Interface substitutions in a nanobody directed at a response regulator

The target is a response regulator transcription factor from Rhodobacterales, possibly a single domain of it.

Target sequence: MTAPTDTAARKVMLVESEDSLAHAMDHLATADGHACARLSPGDRILERVASDHPDLLMLDLAHGDRAQMLDACQSIRRNPALADIRILMLQSRGGRLEERRIRALGADGLVSLPFRLEELRAEMRRLLAEQQPVH

Starting nanobody, numbered sequentially along the chain: QVQLQESGGGLVQPGGSLRLSCAASGRTFGIKAMSWFRQAPGKEREFVATAPWGSGSTFYADSVQGRFTVSRDNAKNTVYLQMNSLKPEDTAVYYCAIKLLIARGWLRNYWGQGTQVTVSS

A model of the two together, with the target as the first chain:
Amino acid sequence: MTAPTDTAARKVMLVESEDSLAHAMDHLATADGHACARLSPGDRILERVASDHPDLLMLDLAHGDRAQMLDACQSIRRNPALADIRILMLQSRGGRLEERRIRALGADGLVSLPFRLEELRAEMRRLLAEQQPVH
Amino acid sequence: QVQLQESGGGLVQPGGSLRLSCAASGRTFGIKAMSWFRQAPGKEREFVATAPWGSGSTFYADSVQGRFTVSRDNAKNTVYLQMNSLKPEDTAVYYCAIKLLIARGWLRNYWGQGTQVTVSS
């Protein structure tokens, strides 16, 4: 079987400070033939998003700079040039009010920790499939 | 261009063992990890194990933890997958993959051709 190098690669960007989770997310994306980049500590999320224009941005709110992640999500949604980017957030279970607040900020998907790998794979695939059509 | 050659597949009885090899040759700059994936008929390709290219930790899928061991021979640019206590559900085509750095921290898999492992019940 040949590698999926002939399919249109999507770009998945990770903001994830936990190595084991980042490796799992990377493996899921690259197994589907996509490119994956994990932001370094100190990278500015909005600057990297504007520069690289990922198709999917994954933000783990439970690990890292939650405020920067939420600010980046709002900024992406307010910028028409970036508004097509899909945003998937991961969080510790926080109740329906917090989930509603996160979605109101512009998240396209939300996965609660702990999760099964199948749940994450399905959500990533759903969000990447919803990026059609474009104008 | 990097070339990947898998070997070591075959037919084995439940409880048996096999050792898979994946040799990388050609252009090996930019490789960050070598990984094993598998795909059974009618199922999704799934992750099995990864070994970093250099320092770092190995990772294993839950379904193989404790039964499979990944190792690397730096002199031969070869990664091995030692598979013990094999079960019928381990039957699959096993693929070697490298995680190749493209640019600006972006990584993609480049795949080998696969080797068949069959565990008869």

All structures and binding outcomes described here come from computation rather than experiment.

The first trial, Arg104Gly/Asn109Asp, is predicted to impair binding severely. In the starting nanobody's CDR3, Arg104 forms a salt bridge with target Asp52 and hydrogen bonds to target Arg48 and Ser51, while Asn109 hydrogen bonds to target Thr30. Glycine removes the charged side chain, and aspartate lacks the amide donor of asparagine. Either loss could matter, but the variant cannot be placed reliably on the target.

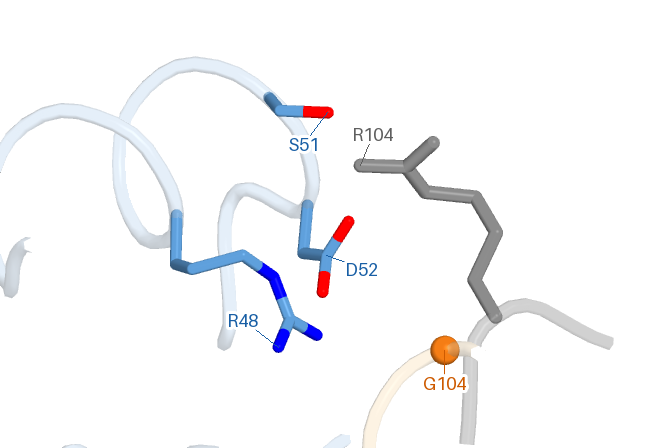
Arg104Gly beside target Arg48, Ser51 and Asp52, with the old side chain in gray, the new residue in orange and target residues in blue. Throughout, dashed lines are the polar contacts of just the one model drawn; the text follows the consensus of the predictions, so the two can differ.

Ser35Thr/Thr50Ile/Gly105Asp is predicted to diminish binding greatly. In the parent, the best design so far, Ser35 of CDR1 grazes target His27, Thr50 of CDR2 rests against it, and Gly105 of CDR3 skims target Cys36 and Ala37. Larger side chains may crowd these surfaces, although no dependable complex emerges to show it.

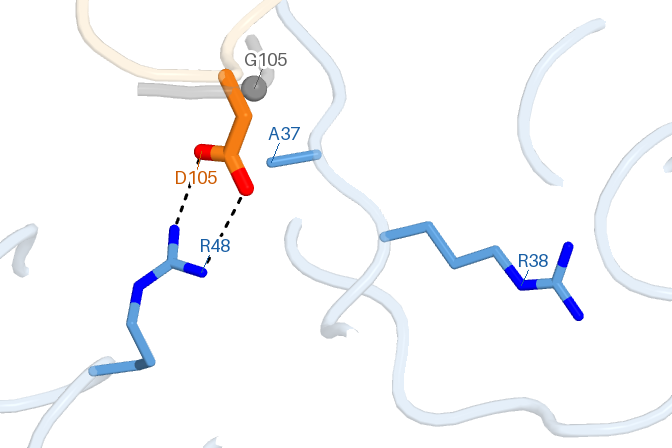
Gly105Asp with target Ala37, Arg38 and Arg48.

Trp106Gly/Leu107Thr is also predicted to impair binding severely. In CDR3, Trp106 lies across target strand residues Lys11 to Met13 and Ala35 to Ala37 and hydrogen bonds to target Asp52, while Leu107 pairs its backbone with that of target Cys36. The variant has no well-defined binding mode. Threonine could still make a backbone bond, so loss of the broad indole ring is the likelier cause.

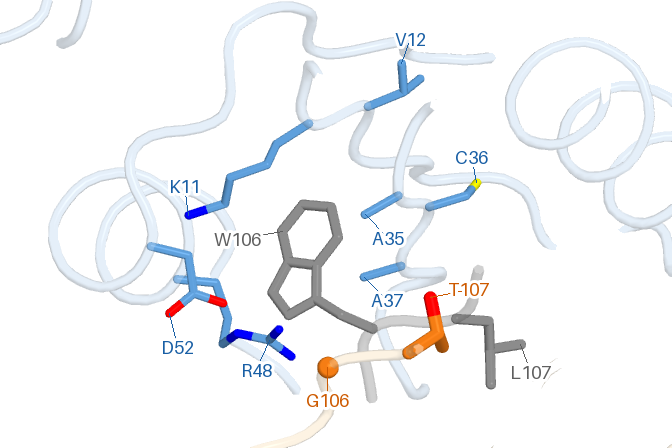
Trp106Gly/Leu107Thr superposed on the parent's pose, with target Lys11, Val12, Ala35 to Ala37, Arg48 and Asp52.

A large predicted loss of binding follows Lys99His/Arg104Asn. The parent's Lys99 and Arg104, both in CDR3, form salt bridges with target Asp26 and Asp52, respectively. Shorter, largely neutral replacements would probably sustain neither, and the variant's placement is uncertain.

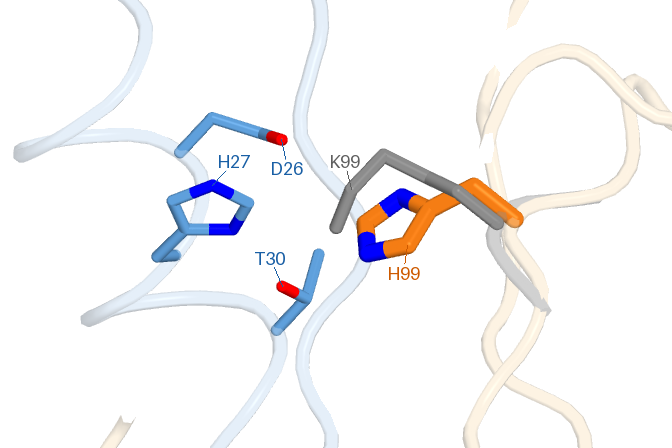
Lys99His superposed on the parent's pose, with target Asp26, His27 and Thr30.

Ser57Lys/Leu107Tyr is predicted to improve binding, and this variant becomes the parent. Neither residue at CDR2 position 57 contacts the target consistently, and Tyr107 keeps the backbone hydrogen bond to target Cys36. Binder Arg104 loses its backbone bond to target Arg48. These contacts do not explain the gain.

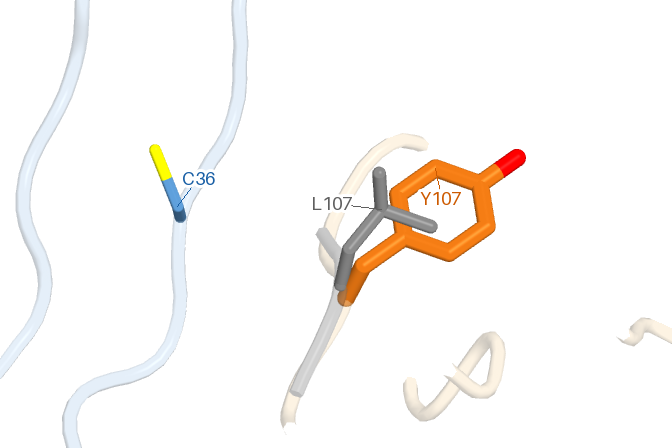
Leu107Tyr next to target Cys36.

Phe29Ser/Ala33Ser/Phe59Tyr is predicted to boost binding, and all three substitutions are carried forward. The two CDR1 positions make no persistent contact before or after. In CDR2, Tyr59 retains the phenylalanine's contact with target His23 and also reaches target Ser20, while binder Thr50 gains a hydrogen bond to that histidine. A hydroxyl-bearing ring may suit this polar end of the helix, though its effect is not isolated.

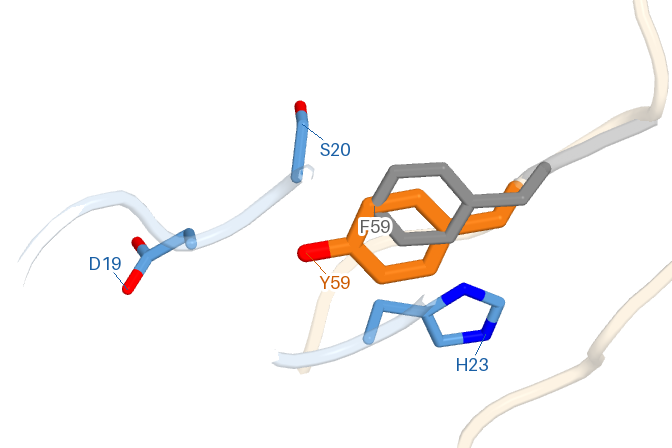
Phe59Tyr with target Asp19, Ser20 and His23.

Lys32Asp/Lys99Pro/Arg108Gln/Asn109Ser is predicted to improve binding and gives the next parent. Asp32 meets target His23, where the lysine had no lasting contact. Pro99 gives up the salt bridge to target Asp26 and sits against target His27. Gln108 hydrogen bonds to the backbone of target Gly33, which the arginine only brushed, and Ser109 keeps the bond to target Thr30 while adding one to its backbone.

The nanobody also shifts. Its Phe47 leaves target His23 and His27 and its Thr50 loses the bond to His23, while its Ser33 and Ser35 both gain hydrogen bonds to His27. Smaller side chains plausibly let CDR1 and CDR3 settle against the helix, but the credit belongs to the set as a whole.

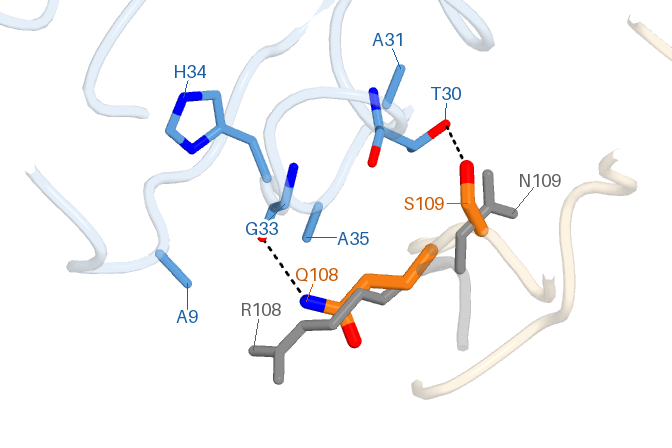
Arg108Gln/Asn109Ser with target Ala9, Thr30, Ala31 and Gly33 to Ala35.

Ser33Ala/Pro99Asn is predicted to diminish binding sharply. Ala33 still touches target His23 but cannot hydrogen bond to target His27. Asn99 gains bonds to target Asp26 and Thr30, while binder Ser109 loses one to Thr30. The new polar contacts may therefore come at the expense of better-placed ones.

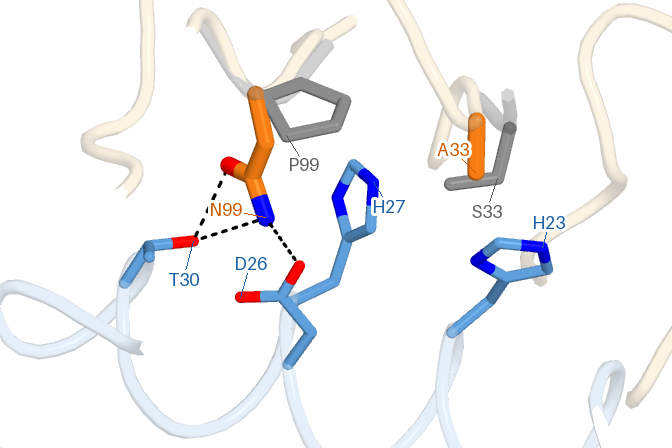
Ser33Ala/Pro99Asn with target His23, Asp26, His27 and Thr30.

With Asp32Ala/Ser33Thr/Met34Ser/Tyr107Arg, binding is predicted to be greatly impaired. The parent's three CDR1 residues lie along target His23 and His27, Met34 only marginally, and its Tyr107 bonds through the backbone to target Cys36. Disturbing the fit around the histidines is a reasonable explanation, but the modelled complex is too uncertain to confirm it.

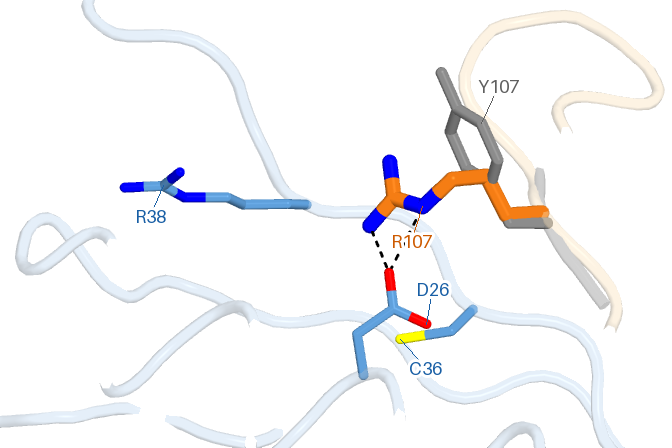
Tyr107Arg with target Asp26, Cys36 and Arg38.

Ser33Arg/Ser35Asp/Gly105Asp/Trp106Tyr is predicted to impair binding severely. The charged replacements for the serines lose target His27, and Asp105 and Tyr106 leave the target strands and merely graze target Arg116. As the nanobody moves, its framework also loses target Leu28, Leu117 and Arg121. Altering the helix and strand contacts together probably leaves too little to hold the parent's orientation.

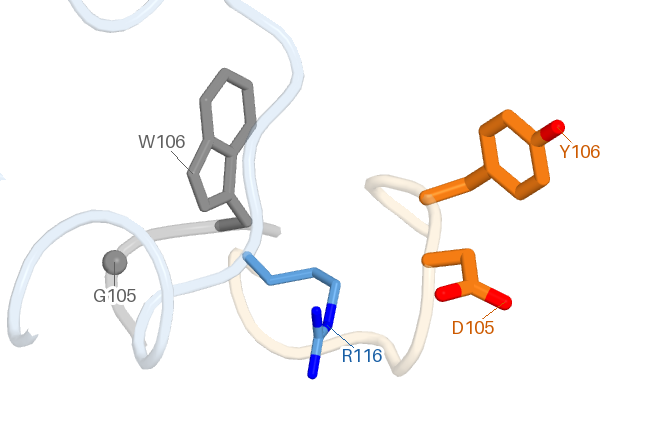
Gly105Asp/Trp106Tyr near target Arg116, with the parent superposed on the variant's pose.

Tyr59Leu/Gly105Asp/Ser109Thr is predicted to diminish binding. Tyr59 by now covers target Ser20, Leu21, Ala24 and Leu117, whereas leucine reaches only target His23. Thr109 touches target Thr30 without the serine's hydrogen bonds. Asp105 gains a salt bridge to target Arg48 but approaches the like charge of target Asp43. The nanobody shifts and its CDR1 serines lose their bonds to target His27, losses that the new salt bridge apparently cannot offset.

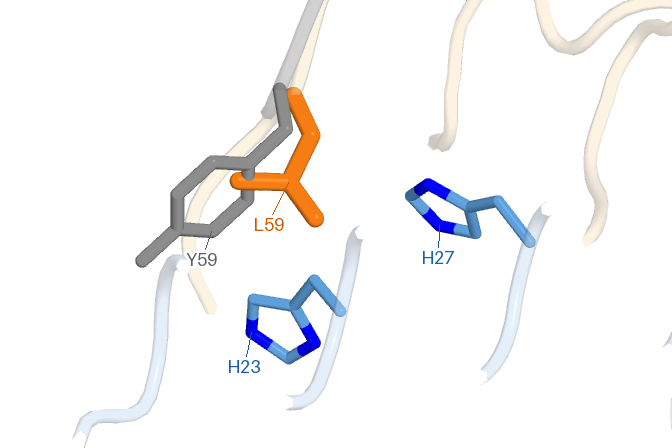
Tyr59Leu with target His23 and His27, the parent superposed on the variant's pose.

For Thr50Phe/Trp106Ile, the prediction is a steep fall in binding. The parent's Thr50 sits against target Ala24, where a phenyl ring may not fit. Isoleucine is hydrophobic but offers neither the flat face of Trp106 nor its donor for target Asp52. Both explanations remain tentative, since no reliable arrangement is found.

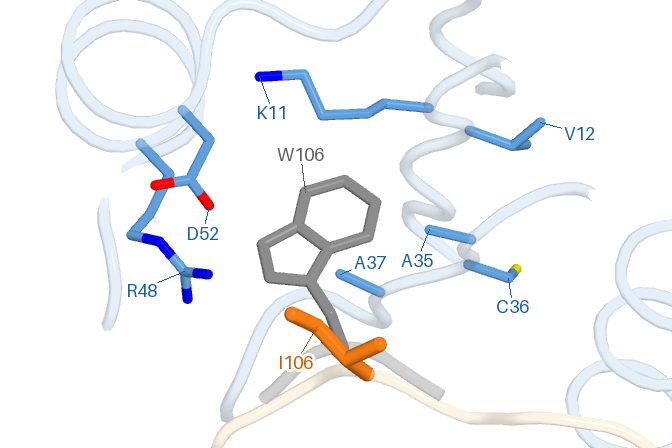
Trp106Ile with target Lys11, Val12, Ala35 to Ala37, Arg48 and Asp52.

Asp32Arg/Tyr59Phe/Gln108Arg is predicted to impair binding. Phe59 and Arg108 preserve the contacts of the residues they replace. Arg32, however, loses the contact with target His23 and brings a positive charge near target Arg38. Repulsion is thus the most evident explanation, although the other substitutions may contribute.

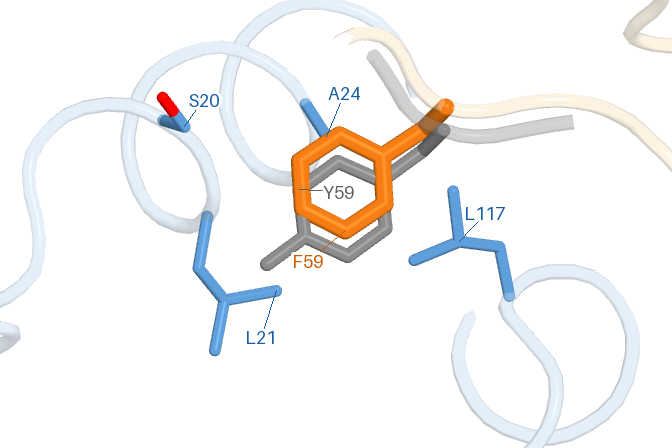
Tyr59Phe with target Ser20, Leu21, Ala24 and Leu117.

Ser33Tyr/Gln108Ser is predicted to diminish binding greatly, leaving no credible binding mode. Tyrosine is probably too large for the place Ser33 occupies against target His23 and His27, and serine may be too short to reproduce the bond from Gln108 to target Gly33.

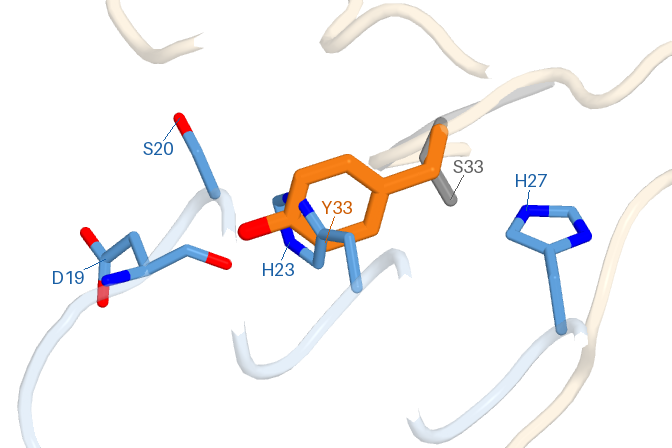
Ser33Tyr superposed on the parent's pose, with target Asp19, Ser20, His23 and His27.

Lys57Leu/Tyr59Phe/Gln108Arg/Ser109Leu is predicted to impair binding severely. Leu57 loses the backbone hydrogen bond that Lys57 now makes with target Ser20, and Phe59 retains only target Ala24 and Leu117. Arg108 loses the bond to target Gly33, while Leu109 trades hydrogen bonding for packing against target His27, Thr30 and Ala31. Because Phe59 and Arg108 keep their contacts alongside Asp32Arg, the two leucines are the likelier source of this disruption.

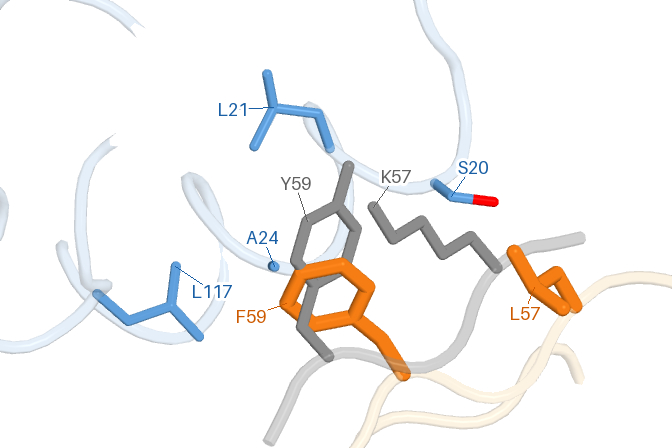
Lys57Leu/Tyr59Phe with target Ser20, Leu21, Ala24 and Leu117.

The best design overall is that of the seventh trial, carrying Phe29Ser/Lys32Asp/Ala33Ser/Ser57Lys/Phe59Tyr/Lys99Pro/Leu107Tyr/Arg108Gln/Asn109Ser. It is predicted to bind far better than the starting nanobody, and its interface is modelled with confidence.

Final sequence: QVQLQESGGGLVQPGGSLRLSCAASGRTSGIDSMSWFRQAPGKEREFVATAPWGSGKTYYADSVQGRFTVSRDNAKNTVYLQMNSLKPEDTAVYYCAIPLLIARGWYQSYWGQGTQVTVSS

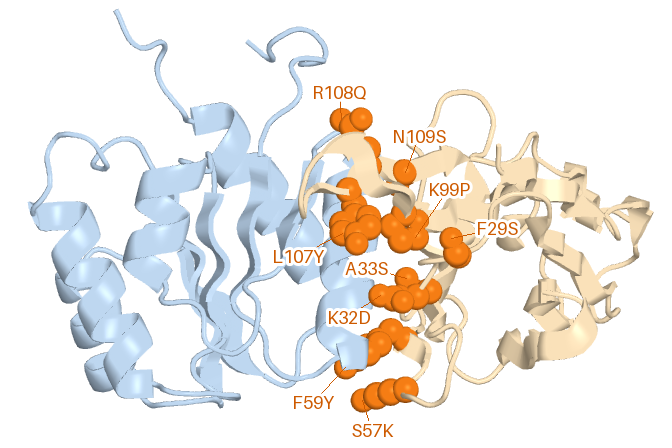
The final complex, with the target in pale blue, the nanobody in pale orange and side chains that differ from the start as orange spheres.

The predictions favor a binder that engages both the target's strands and its helix from Ser20 to Ala31. On the strands, they favor tryptophan at binder position 106, which supplies a broad ring and a donor for target Asp52, followed by a backbone pairing between residue 107 and target Cys36. Along the helix, they favor compact, mostly polar residues: Asp32 at target His23, Ser33, Ser35 and Pro99 around target His27, and Ser109 at target Thr30, with Gln108 reaching the adjoining loop. Binder Tyr59 provides an aromatic cover for target Leu21, Ala24 and Leu117. The framework adds hydrophobic contacts through Phe37, Phe47 and Trp111, and salt bridges from Glu44 and Asp62 to target Arg125 and Arg116, respectively.

Because every trial combines substitutions, preferences at single positions remain inferences. With that reservation, the predictions argue against replacing the binder's Trp106, enlarging its serines at 33, 35 or 109, placing bulky hydrophobic residues at 50, and introducing a positive charge at 32 or an aspartate at 105.